Scientist: What is the target, and where does the binder sit on it?

Colleague: It is a fibronectin type-III domain of human receptor-type tyrosine-protein phosphatase beta. The site is mostly loops, mixing exposed hydrophobic side chains with charged ones.

Scientist: The target sequence is VPDKVQGVSVSNSARSDYLRVSWVHATGDFDHYEVTIKNKNNFIQTKSIPKSENECVFVQLVPGRLYSVTVTTKSGQYEANEQGNGRTIPEPVKDLTLRN

The starting design, an 88-residue minibinder, is SEEEEIRRLARRMARAWAVALEDERRGRRAFRELRVSRRRLRRGVRLLAEAYLRRFYGRRGVYNVSEDEIDSLAEDWWEYMVEPYLDQ

How do they meet?

Colleague: Binder helices 1 and 3 lie against target Val93, Leu96 and Leu98, helix 3 also reaches Val62 and Pro63, and helix 4 faces Lys40, Asn41, Arg65 and Arg87. All structures and binding outcomes here come from a computer model, not from measurement.

Scientist: What does the binder mutation Glu79Asp do?

Colleague: Predicted binding is about the same, so the starting design remains the running best. Neither acid at this helix 4 position holds a steady target contact. Binder Glu75 loses its salt bridge to target Lys40, at no apparent cost.

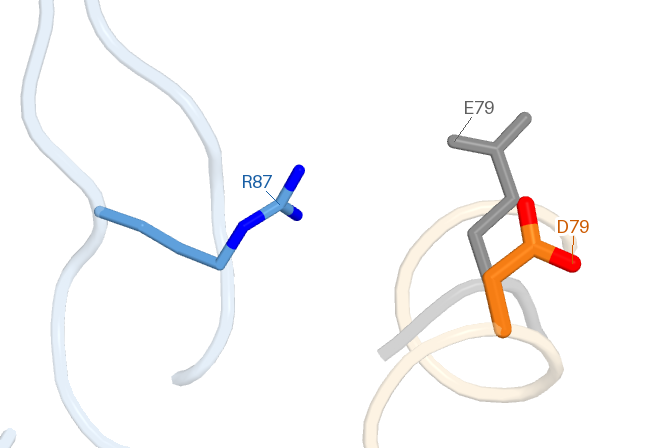
Glu79Asp near target Arg87, with the old side chain gray, the new one orange and target residues blue, as in every close-up. Here and below, any dashes link polar atoms that lie close in one sampled model; the text follows the consensus of the predictions, so the two can differ.

Scientist: And Ala10Ser, in helix 1?

Colleague: That candidate is a poorer predicted binder. The alanine only grazes target Leu98, and with serine there is no reliable pose. A polar hydroxyl may suit that greasy neighbor badly, and serine also favors helices less.

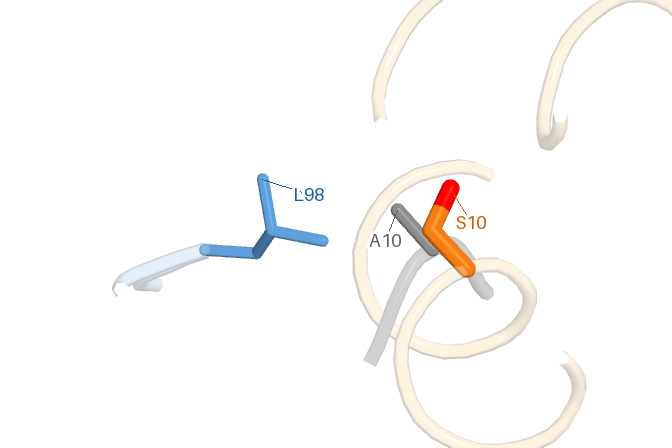
Ala10Ser with target Leu98.

Scientist: What about Arg15Glu, in the same helix?

Colleague: It is a better predicted binder and becomes the running best. Neither residue touches the target steadily, and binder Trp17 loses its packing on target Val93, so contacts don't explain the gain. The reversal might ease repulsion within an arginine-rich helix.

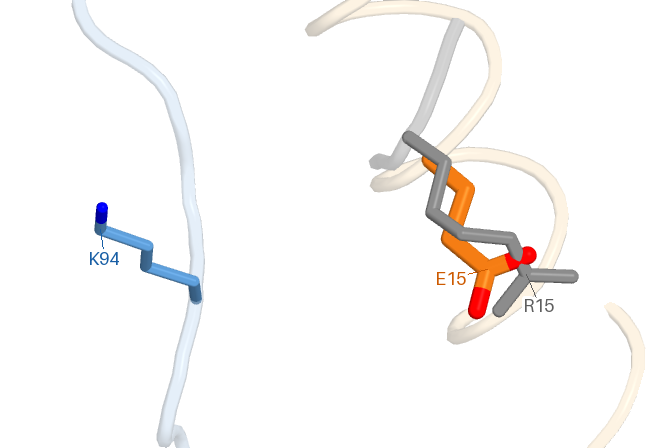
Arg15Glu with target Lys94.

Scientist: With Glu15 kept, how do Val36Ala and Tyr52Phe fare together?

Colleague: They give a poorer predicted binder, with no dependable placement. Val36, in a binder loop, has no steady target contact. Tyr52, in helix 3, rests on target Pro63 and hydrogen-bonds to Glu91. Phenylalanine lacks the hydroxyl for that bond, but either mutation could be responsible.

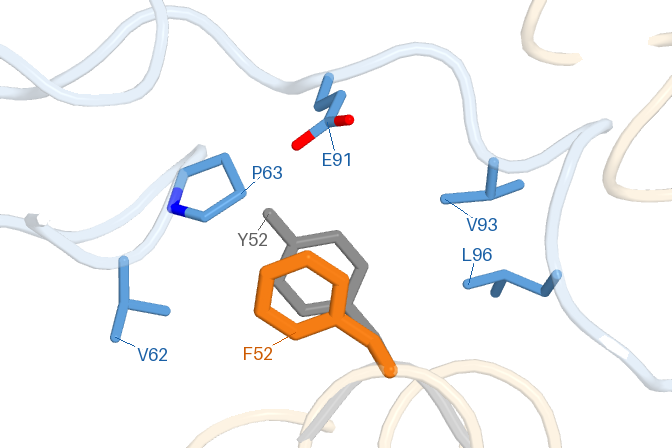
Tyr52Phe among target Val62, Pro63, Glu91, Val93 and Leu96.

Scientist: Leu47Asp with Phe56Gly, both in helix 3?

Colleague: This is a much poorer predicted binder. In the running best, Leu47 leans on target Leu98, and Phe56 covers target Leu61 and Val62. The candidate has no trustworthy pose, plausibly because one hydrophobic contact is replaced by a charge and the other loses its side chain altogether.

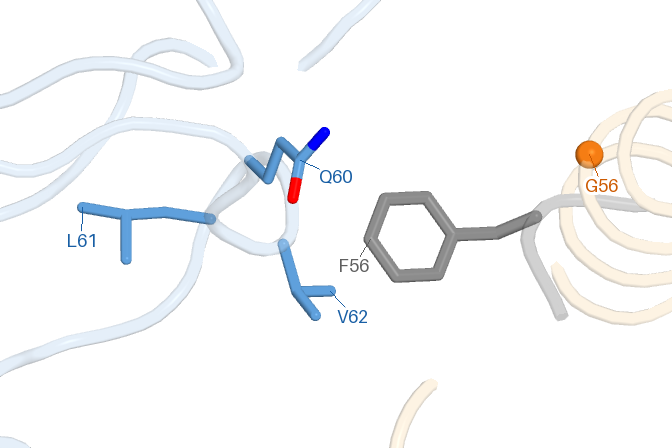
Phe56Gly with target Gln60, Leu61 and Val62.

Scientist: How about Ala14Leu with Glu69Tyr?

Colleague: Again the candidate is a much poorer predicted binder. Ala14, in helix 1, brushes target Val93, while Glu69, in helix 4, lightly touches target Asn41 and Arg65. The model cannot place the candidate confidently. Leucine may crowd the interface, and tyrosine removes an acid beside an arginine.

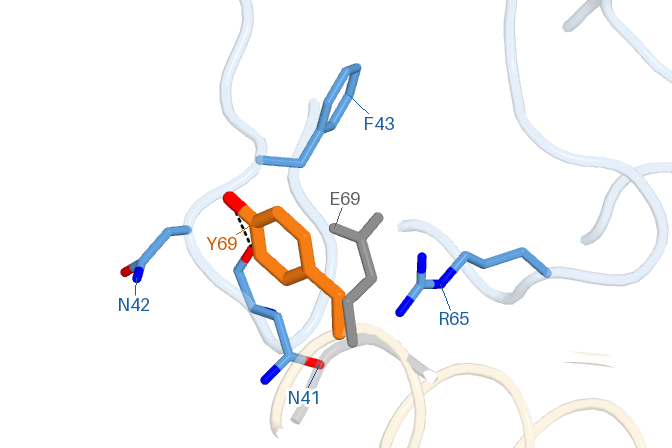
Glu69Tyr with target Asn41, Asn42, Phe43 and Arg65.

Scientist: Suppose Ala14Leu is paired with Arg7Trp instead?

Colleague: The result is a poorer predicted binder whose position is uncertain. Arg7, in helix 1, packs against target Leu98 and hydrogen-bonds to its backbone and to Asn100, which a rigid tryptophan may not reproduce. Leu14 is common to both setbacks, which casts suspicion on it without isolating it.

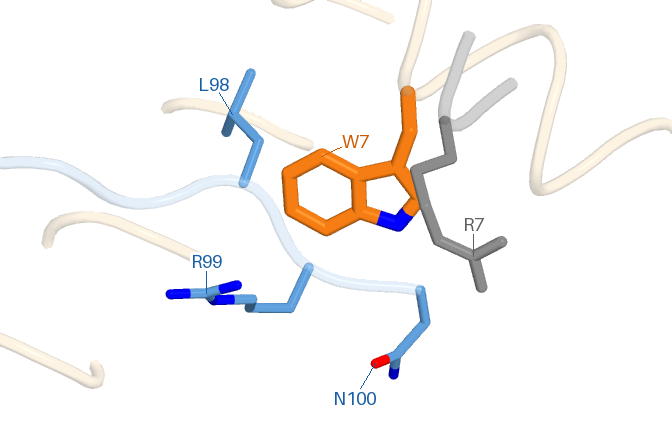
Arg7Trp with target Leu98, Arg99 and Asn100.

Scientist: What happens with Glu3Met and Phe56Leu?

Colleague: Together they make a much poorer predicted binder, lacking a credible pose. Glu3, early in helix 1, lies against target Asn100, and Phe56 against target Leu61 and Val62. Leucine keeps the hydrophobicity but may not replace the broad ring, though Met3 could also be at fault.

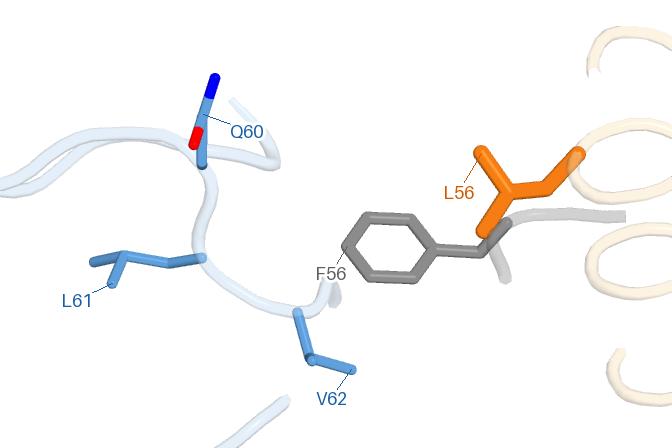
Phe56Leu with target Gln60, Leu61 and Val62.

Scientist: And Arg7Met with Tyr52Ile?

Colleague: That is a better predicted binder, and both mutations enter the running best. Met7 gives up the arginine's hydrogen bonds and just skims target Leu96. Ile52 loses the bond to target Glu91 but keeps Pro63 and adds Val93. Binder Arg55 now forms a salt bridge with Glu91 and bonds to the Pro92 backbone, and binder Leu53 reaches target Val62, while binder Arg11 and Leu21 lose some packing. Helix 3 may fit more closely, though the credit belongs to the pair.

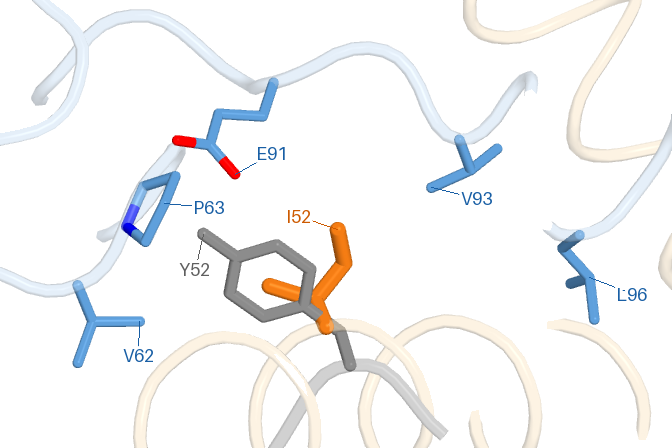
Tyr52Ile among target Val62, Pro63, Glu91, Val93 and Leu96.

Scientist: From there, what does Ile52Phe do alone?

Colleague: It makes a much poorer predicted binder. The ring packs on target Val62 and Pro63 but leaves Val93, and the pose shifts. The contacts just gained by binder Leu53 and Arg55 disappear, and new ones from binder Trp17, Arg60 and Glu69 evidently don't compensate. Isoleucine's compact, branched shape seems to suit this spot better than a ring.

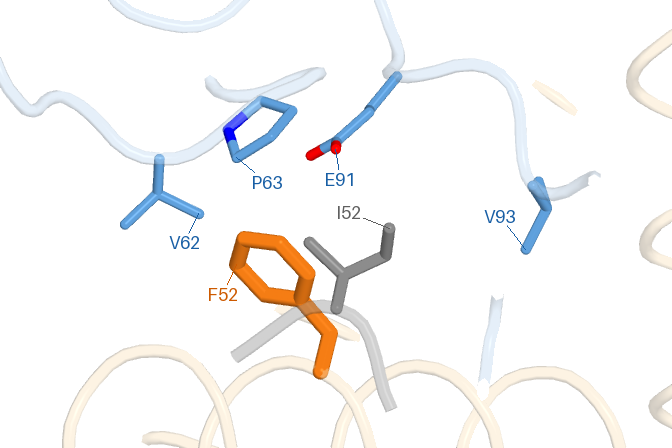
Ile52Phe with target Val62, Pro63, Glu91 and Val93.

Scientist: Keeping Ile52, what about Met7Glu with Glu69Asp?

Colleague: This candidate is a better predicted binder and takes over as the running best. Glu7 packs on target Leu98. Where Glu69 made only glancing contacts, Asp69 hydrogen-bonds to target Asn41 and forms a salt bridge with Arg65, suggesting that the shorter acid is better positioned. Binder Trp17 lets go of target Pro90, and Ile52 of Pro63. Either mutation, or both, could drive the gain.

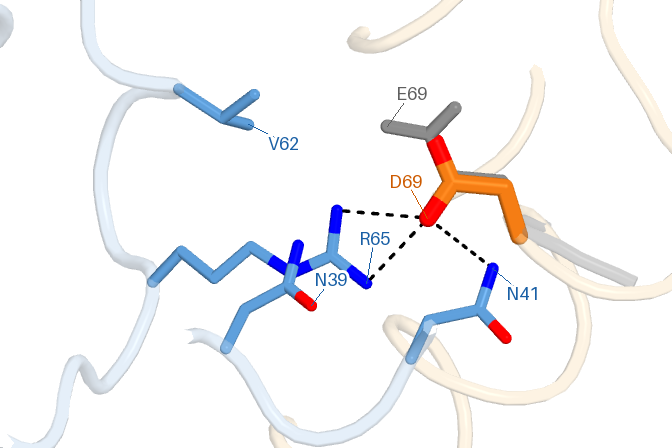
Glu69Asp with target Asn39, Asn41, Val62 and Arg65.

Scientist: What does Ala51Leu do on that background?

Colleague: It is a much poorer predicted binder, and no convincing pose emerges. Ala51, in helix 3, sits directly against target Leu96. A methyl group probably fills the available room, so leucine would push the surfaces apart.

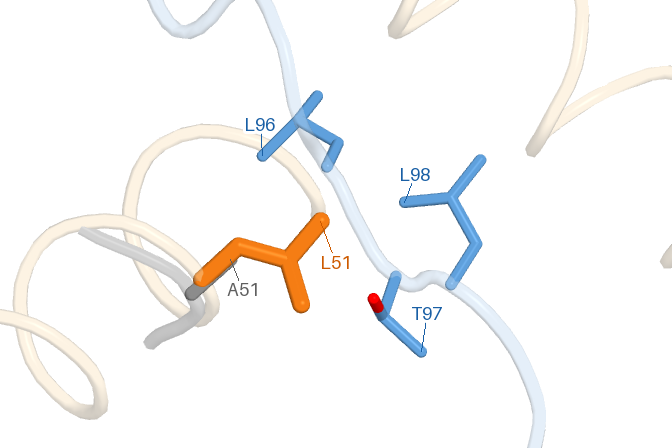
Ala51Leu with target Leu96, Thr97 and Leu98.

Scientist: And Glu7Leu with Leu73Phe?

Colleague: The pair is a much poorer predicted binder, despite wider packing. Leu7 extends from target Leu98 to Leu96 and Thr97, and Phe73, in helix 4, extends from target Arg65 to Val62 and Gly64. Binder Asp69 and Trp77 also gain packing, but Arg55 loses its salt bridge to target Glu91. That loss may matter, although the contacts don't fully explain the drop.

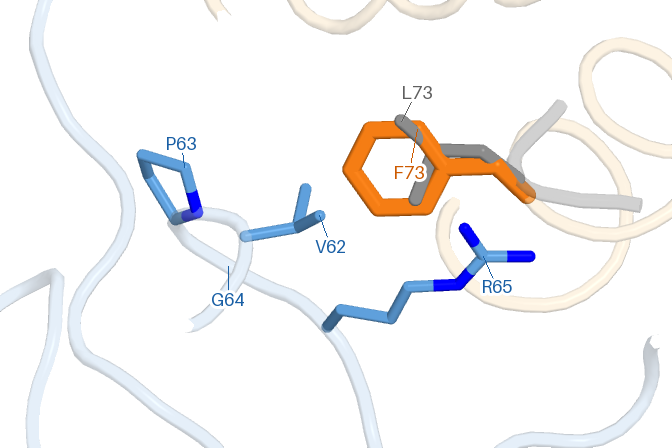
Leu73Phe with target Val62, Pro63, Gly64 and Arg65.

Scientist: How does Leu53Phe with Glu79Ile compare?

Colleague: It too is a much poorer predicted binder, with its docking unresolved. In the running best, Leu53 packs on target Val62, and Glu79 now has a salt bridge to target Lys40. The ring may be too bulky, and isoleucine cannot pair with a charge.

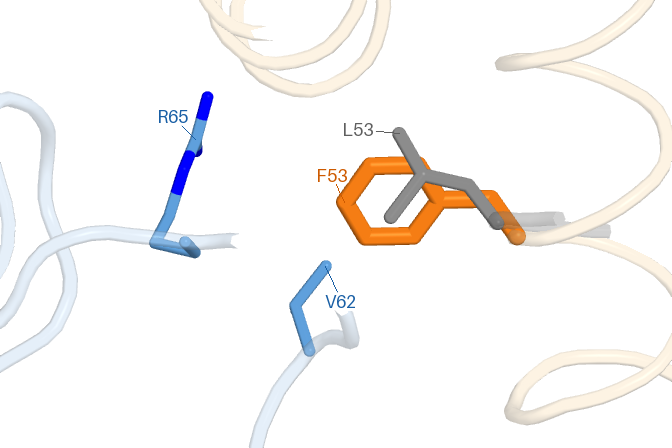
Leu53Phe with target Val62 and Arg65.

Scientist: What about Glu3Pro with Ala51Lys?

Colleague: They yield a much poorer predicted binder. Position 3 has no steady target contact before or after, and Lys51 loses the alanine's packing on target Leu96. Binder Ile52 trades target Val93 for Pro63, and binder Arg55 comes near the like-charged target Arg99. The salt bridges from binder Arg59 to Glu91 and from Glu79 to Lys40 vanish. As with leucine, position 51 seems short of space, though proline may also disturb helix 1.

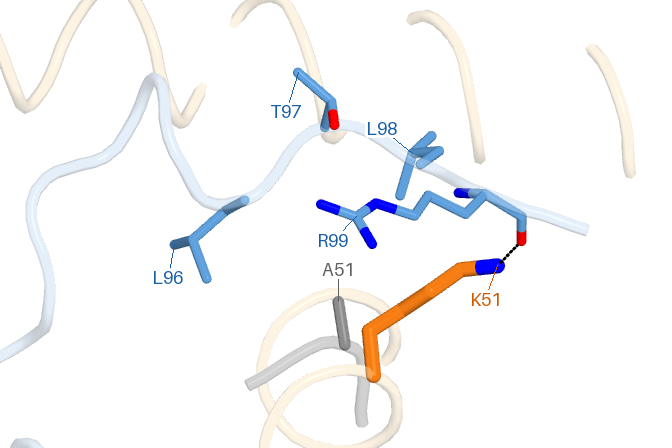
Ala51Lys with target Leu96, Thr97, Leu98 and Arg99.

Scientist: And Arg60Gly by itself?

Colleague: That is a much poorer predicted binder, which the model cannot seat with confidence. Arg60 hardly meets target Gln60, so the lost contact explains little. Glycine's flexibility may loosen this end of helix 3.

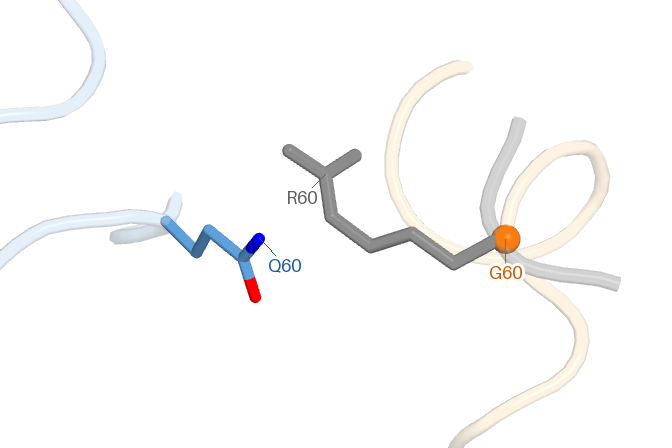
Arg60Gly with target Gln60, the variant overlaid on the earlier design's pose.

Scientist: Leu47Val with Tyr80Leu?

Colleague: A much poorer predicted binder results, without a reliable pose. Leu47 packs on target Leu98, and Tyr80, in helix 4, on target Arg87. Valine may fall short, and leucine lacks the flat face that suits an arginine, but their effects can't be separated.

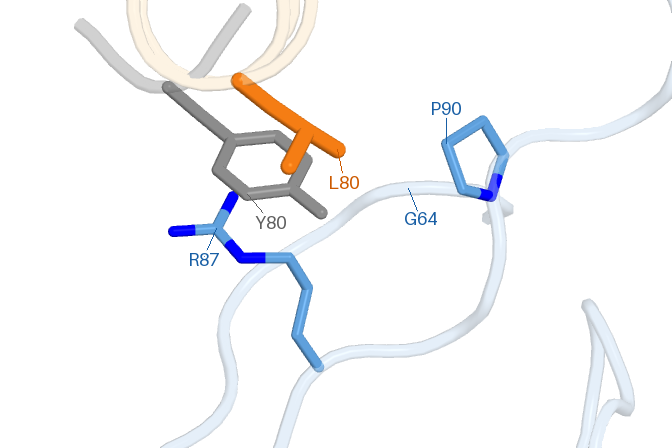
Tyr80Leu with target Gly64, Arg87 and Pro90.

Scientist: And Glu3Asp with Asp76Glu?

Colleague: Conservative as they look, they make a much poorer predicted binder. Neither residue at position 3 engages the target steadily. In helix 4, Glu76 keeps the aspartate's hydrogen bond to the target Leu66 backbone and its salt bridge to Arg87, and adds packing on Lys40 and a bridge to Arg65. However, binder Asp69 loses Arg65, Arg59 loses Glu91 and Leu53 loses Val62, despite small gains elsewhere. The longer acid may compete with Asp69 and unsettle the fit.

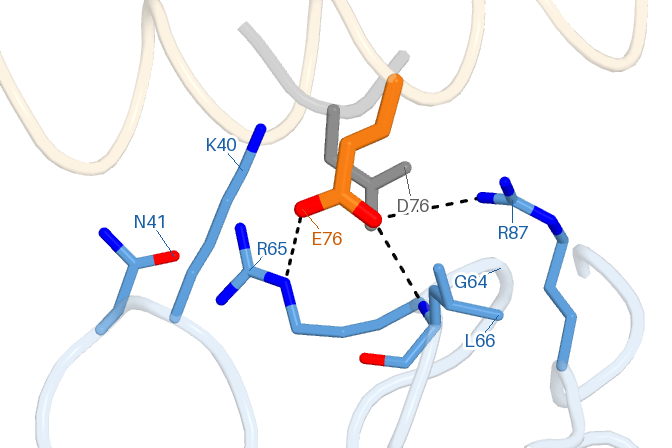
Asp76Glu with target Lys40, Asn41, Gly64, Arg65, Leu66 and Arg87.

Scientist: Which design comes out best overall?

Colleague: The one carrying Arg7Glu, Arg15Glu, Tyr52Ile and Glu69Asp. It is a much better predicted binder than the start, with a confidently modelled interface. Its sequence is SEEEEIERLARRMAEAWAVALEDERRGRRAFRELRVSRRRLRRGVRLLAEAILRRFYGRRGVYNVSEDDIDSLAEDWWEYMVEPYLDQ

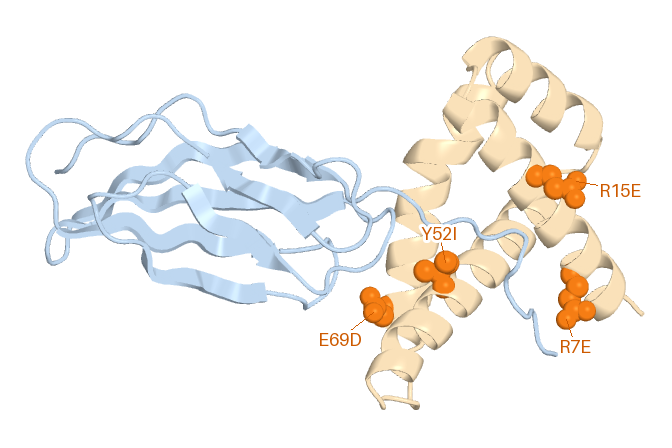
The final complex, with the target pale blue, the binder pale orange and side chains that differ from the start as orange spheres.

Scientist: So what does this target want from a binder?

Colleague: The predictions favor closely fitted hydrophobic packing flanked by complementary charges. Target Val93, Leu96 and Leu98 take small side chains at binder positions 10, 14 and 51, branched ones at Leu47, Leu48 and Ile52, and further packing from Glu7, Arg11 and Trp17. Binder Leu53 and Phe56 cover target Val62, and Leu21 meets Pro90.

Binder Arg55 and Arg59 pair with target Glu91. On helix 4, the short acids Asp69 and Asp76 meet target Arg65 and Arg87, with Leu73 and Tyr80 packed against those arginines. Binder Glu79 pairs with target Lys40, and Trp77 bonds to the Gly64 backbone. Glu15 is favored without steady contact.

Single mutations argue against serine at binder position 10, bulk at 51, phenylalanine at 52 and glycine at 60. Paired mutations suggest, less firmly, avoiding larger side chains at 14, 53, 73 and 76 and smaller ones at 47, 56 and 80. Extra contacts are not favored when they come at the cost of the existing packing and salt bridges.